Researcher: The target is a putative XRE family transcriptional regulator from Actinomycetes: MAPPGIGRLIRLARQRRGLSQYQVADALASCSGNHCVDRNRVARWERGGRVPDPYWRHWLGLVLELPRGRLDQAARISYAQRDYYGRIRR

The starting antibody Fv, numbered sequentially along each chain, is: VH: EVQLVESGGGLVQPGGSLRLSCAASGFTFSSYGMSWVRQAPGKGPEWVANINQNGNYIHYVDSVKGRFTISRDNAKNSLYLQMNSLRAEDTAVYYCARRFYVGGLLEYWGQGTLVTVSS VL: DIQMTQSPSSLSASVGDRVTVTCRASEFIEFRLNWYQQKPGKAPKVLIYAASKLHSGVPSRFSGSGSGTDFTLTISSLQPEDFATYYCQQTYELPYTFGQGTKLEIK

Modeller: All structures and binding outcomes here are predicted, not measured.

Researcher: With H: and L: marking the antibody's heavy and light chains, and target residues unprefixed, what do H:G103->D and L:Y96->F do?

Modeller: Computed binding goes down sharply. In the parent, the best design so far, H:G103 grazes L62, V63 and E65, and L:Y96 hydrogen-bonds to E65. No reliable pose emerges, but adding a carboxylate near E65 while removing its hydroxyl partner is plausibly unfavorable.

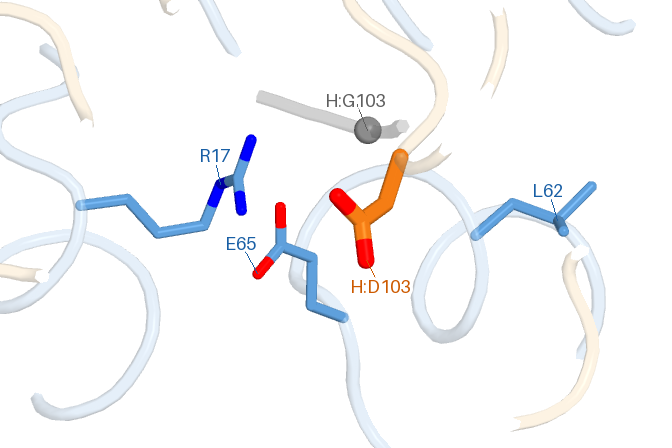
H:G103->D near R17, L62 and E65, with the old side chain gray, the new one orange and target residues blue. Throughout, dashed lines are the polar contacts of just the one model drawn; the text goes by what most predictions agree on, which may be fewer bonds.

Researcher: What about H:N52->I with L:Y49->S?

Modeller: This candidate is predicted to bind worse. In CDR-H2, isoleucine rests against R17 and G18 but lacks asparagine's hydrogen bond to the R17 backbone. In the framework, serine loses tyrosine's packing on C31 and its bonds to the S30 and C31 backbone. New contacts from H:Q53 to G18 and L:Y92 to P67 apparently cannot compensate.

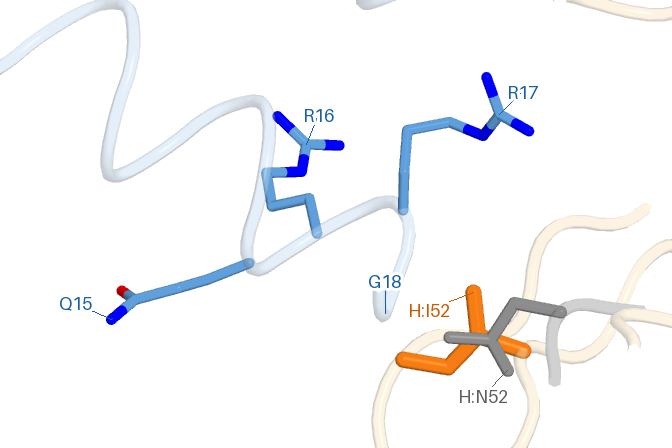
H:N52->I beside Q15, R16, R17 and G18.

Researcher: And L:R32->I with L:K53->S?

Modeller: The pair is predicted to destabilize the complex greatly, leaving no dependable pose. The parent's L:R32 hydrogen-bonds to the backbone of G61 and L66, while L:K53 bonds to that of S32 and lies against W59. Isoleucine cannot donate such bonds and serine has little reach, so either could be responsible.

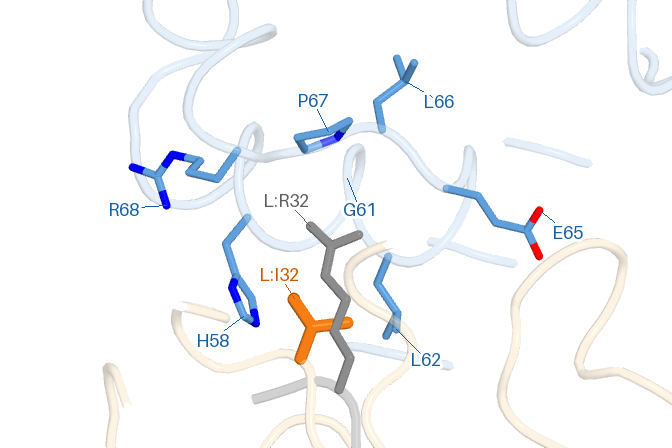
L:R32->I among H58, G61, L62 and E65 through R68.

Researcher: How does L:F31->M with L:Y49->T fare?

Modeller: The predicted effect is negative. In CDR-L1, methionine keeps phenylalanine's contact with H58 but loses L62, and threonine makes no lasting contact where tyrosine meets S30 and C31. Broad aromatic rings may cover these helical surfaces better.

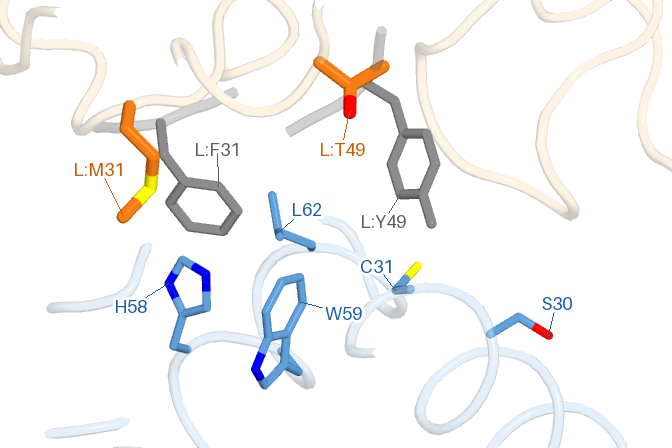
L:F31->M and L:Y49->T with S30, C31, H58, W59 and L62.

Researcher: What happens with H:Y101->F and L:Y49->D?

Modeller: Computed binding goes far down, and the antibody cannot be placed with confidence. H:Y101 in CDR-H3 lies on D26 and A27 and hydrogen-bonds to D26, a bond phenylalanine's side chain cannot make. Aspartate replaces the ring against C31 with a short, charged group. Their effects cannot be separated.

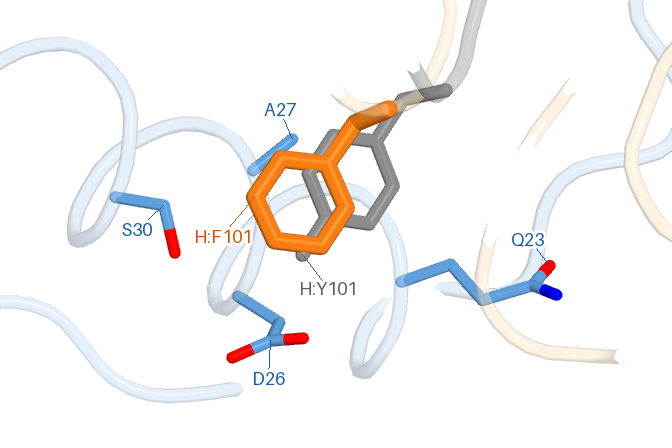
H:Y101->F beside Q23, D26, A27 and S30.

Researcher: And H:N52->Y with L:Y49->F?

Modeller: This candidate is predicted to bind better and becomes the parent. H:Y52 still packs against R17, but hydrogen-bonds to E65 instead of the R17 backbone, while L:Y96 loses its own bond to E65. L:F49 gives up the hydroxyl's bonds yet stays on C31, suggesting that the ring is the useful part.

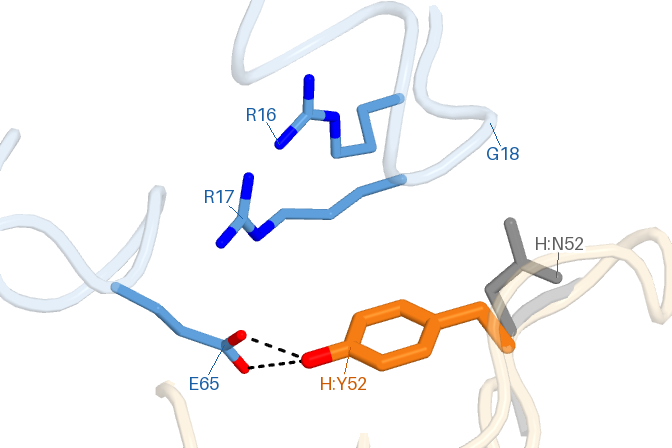
H:N52->Y with R16, R17, G18 and E65.

Researcher: What comes of H:Y52->R with L:E30->T?

Modeller: The predicted effect is strongly negative, with no trustworthy pose. Arginine might pair with E65, but it would also put positive charge where the ring meets R17. Threonine may be too short to preserve the packing and backbone hydrogen bond that L:E30 makes with R68.

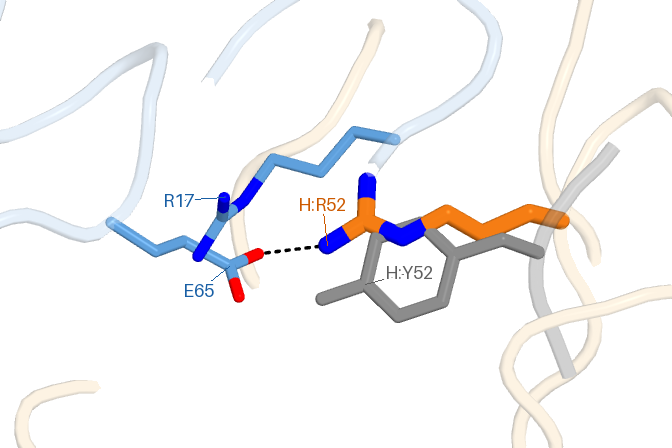
H:Y52->R near R17 and E65.

Researcher: How about H:Q53->L with H:R99->K?

Modeller: Together they are predicted to stabilize the complex, and both carry forward. Glutamine only brushes R17 and L19, whereas leucine settles against L19, a hydrophobic match. Lysine keeps arginine's salt bridge to E65, and the bond from L:Y96 to E65 returns. Either substitution, or both, could supply the gain.

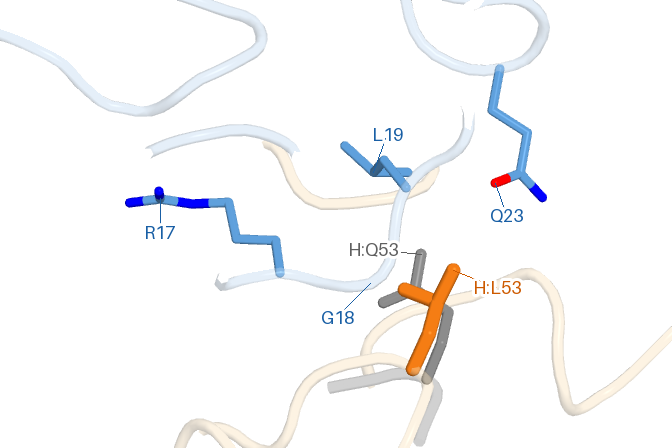
H:Q53->L beside R17, G18, L19 and Q23.

Researcher: In CDR-H3, what do H:F100->G and H:V102->T do?

Modeller: Computed binding is about level, so the parent stays. Glycine loses the ring's contacts with A27, S30 and C31, and H:Y101 loses its bond to D26. Threonine sits against C31 and L62 rather than valine's partners R17 and L19, a rearrangement that may offset those losses.

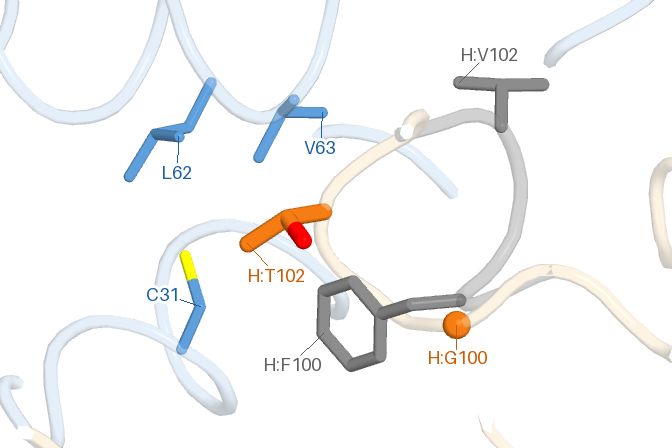
H:V102->T and H:F100->G near C31, L62 and V63, with the old binder laid onto the new pose.

Researcher: And L:F31->Y with L:R32->F?

Modeller: The predicted effect is roughly neutral, and neither is kept. Tyrosine retains H58 and L62, adding contact with R68 and a bond to the H58 backbone. Phenylalanine forfeits arginine's hydrogen bonds but covers G61, L62 and P67. L:E30 also gains P67 and G69, and L:A50 gains L62, so new contacts may balance the missing bonds.

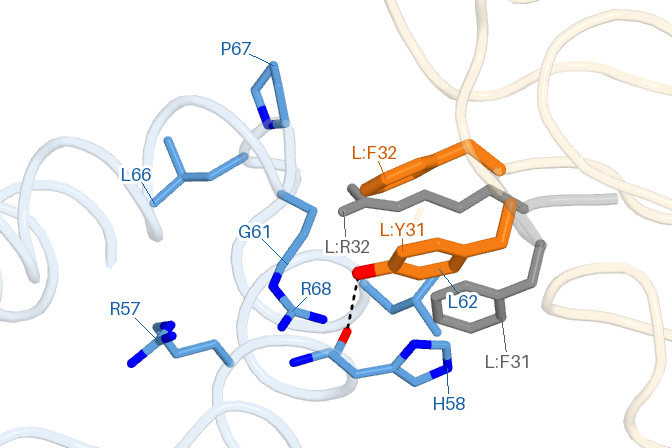
L:R32->F and L:F31->Y with H58, G61, L62, P67 and R68.

Researcher: What about H:N54->S with the reversion L:F49->Y?

Modeller: The candidate is predicted to bind about as well as the parent, which remains. Serine loses only a glancing contact with G18. Tyrosine restores the bonds to the S30 and C31 backbone without evident benefit, again suggesting that the ring matters more than the hydroxyl.

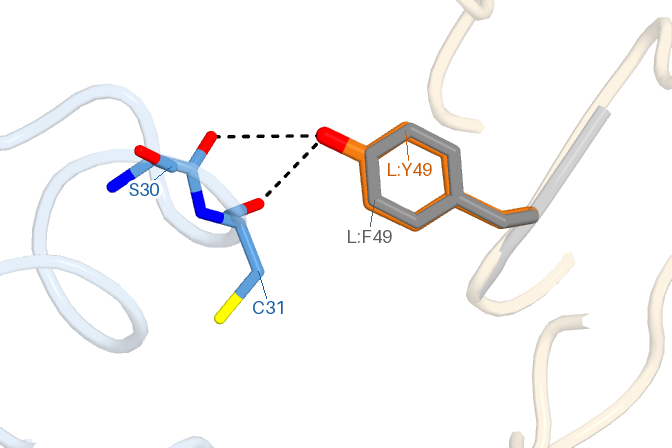
L:F49->Y beside S30 and C31.

Researcher: What follows from H:G103->K with L:F31->V?

Modeller: They are predicted to destabilize the complex severely, and no convincing pose results. Lysine could complement E65, but there may be no room where glycine approaches L62, V63 and E65. Valine also removes the ring lying on H58 and L62, so crowding is only one possible cause.

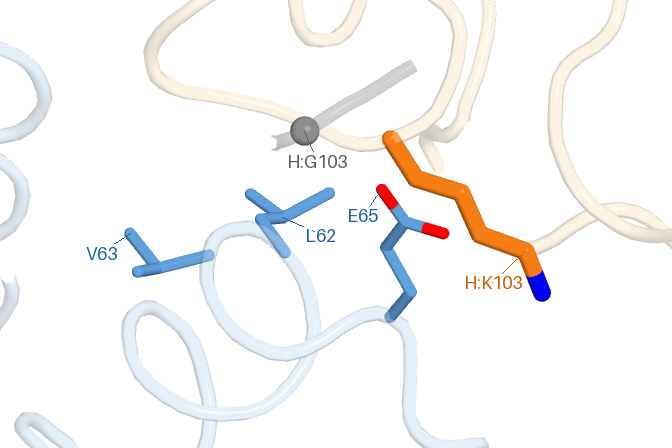
H:G103->K near L62, V63 and E65.

Researcher: And L:R32->G alone?

Modeller: Computed binding goes down steeply, with the pose left uncertain. Glycine removes both the side chain's bonds to the G61 and L66 backbone and its packing on G61 and L62. Since phenylalanine is tolerated alongside L:Y31, the need may be for a large side chain covering this patch rather than for charge itself.

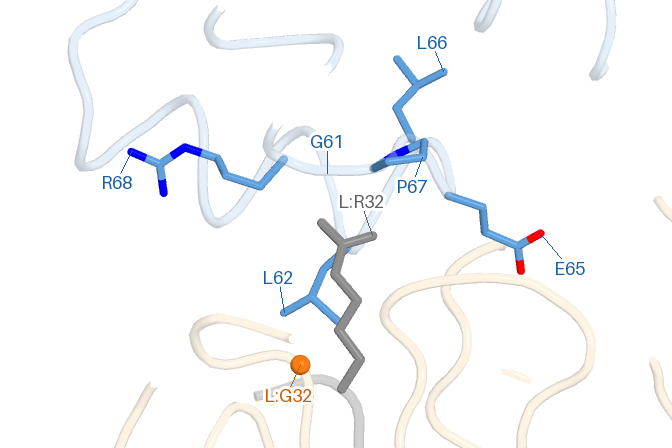
L:R32->G with G61, L62 and E65 through R68.

Researcher: What does H:V102->G do alone?

Modeller: Computed binding goes up, and this candidate becomes the parent. Valine presses against R17 and L19, while glycine only skims R17, L19, V63 and E65. These contacts do not explain the gain, though glycine might relieve crowding or let the loop bend more easily.

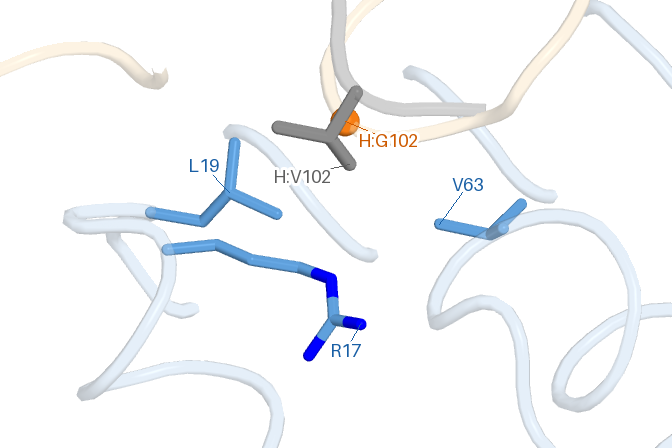
H:V102->G near R17, L19 and V63.

Researcher: And H:F100->Y with L:K53->T?

Modeller: This candidate is predicted to bind worse, so the parent stands. Tyrosine keeps C31 and bonds to its backbone, but loses A27 and S30. Threonine in CDR-L2 scarcely reaches C31, giving up lysine's bond to the S32 backbone and its packing on S32 and W59. The new bond seems insufficient to repay these losses.

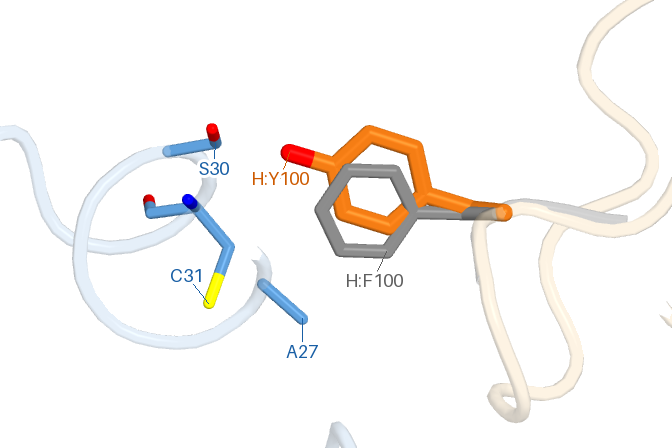
H:F100->Y beside A27, S30 and C31.

Researcher: Which design is best overall?

Modeller: The one carrying H:N52->Y, H:Q53->L, H:R99->K, H:V102->G and L:Y49->F, which is predicted to bind far better than the start, with a confidently modelled interface: VH: EVQLVESGGGLVQPGGSLRLSCAASGFTFSSYGMSWVRQAPGKGPEWVANIYLNGNYIHYVDSVKGRFTISRDNAKNSLYLQMNSLRAEDTAVYYCARKFYGGGLLEYWGQGTLVTVSS VL: DIQMTQSPSSLSASVGDRVTVTCRASEFIEFRLNWYQQKPGKAPKVLIFAASKLHSGVPSRFSGSGSGTDFTLTISSLQPEDFATYYCQQTYELPYTFGQGTKLEIK

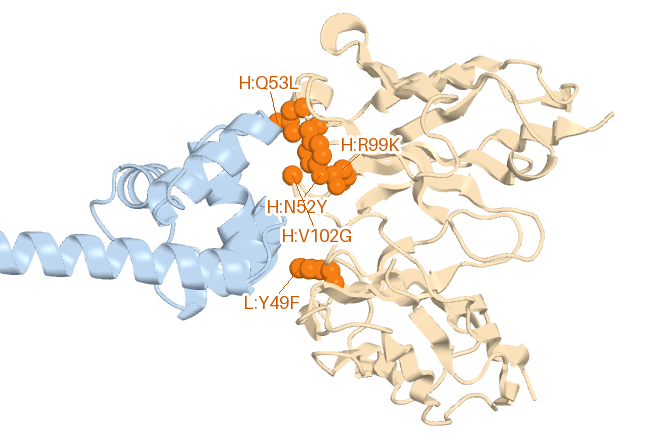
The final complex, with the target pale blue, the binder pale orange and side chains that differ from the start as orange spheres.

Researcher: What does this target want from a binder?

Modeller: The predictions favor surrounding E65 with a positive charge at H:99 and tyrosine hydroxyls at H:52 and L:96. Nearby, they favor aromatic rings at H:52 and H:57 against R17, leucine at H:53 against L19, and glycine at H:102. H:F100 and H:Y101 cover the helix from D26 to C31, although the H:100 ring is dispensable alongside H:T102.

On the light chain, they favor rings at L:49 against C31 and at L:31 against H58 and L62, with hydroxyls apparently optional. L:32 calls for a large side chain over G61 and L62, and the long polar side chains of L:E30 and L:K53 reach the backbone of R68 and S32.

The clearest thing to avoid is glycine at L:32. Paired substitutions also argue, less certainly, against charged side chains at H:103, isoleucine or arginine at H:52, losing the ring at L:31 or L:49, and shortening L:30 or L:53.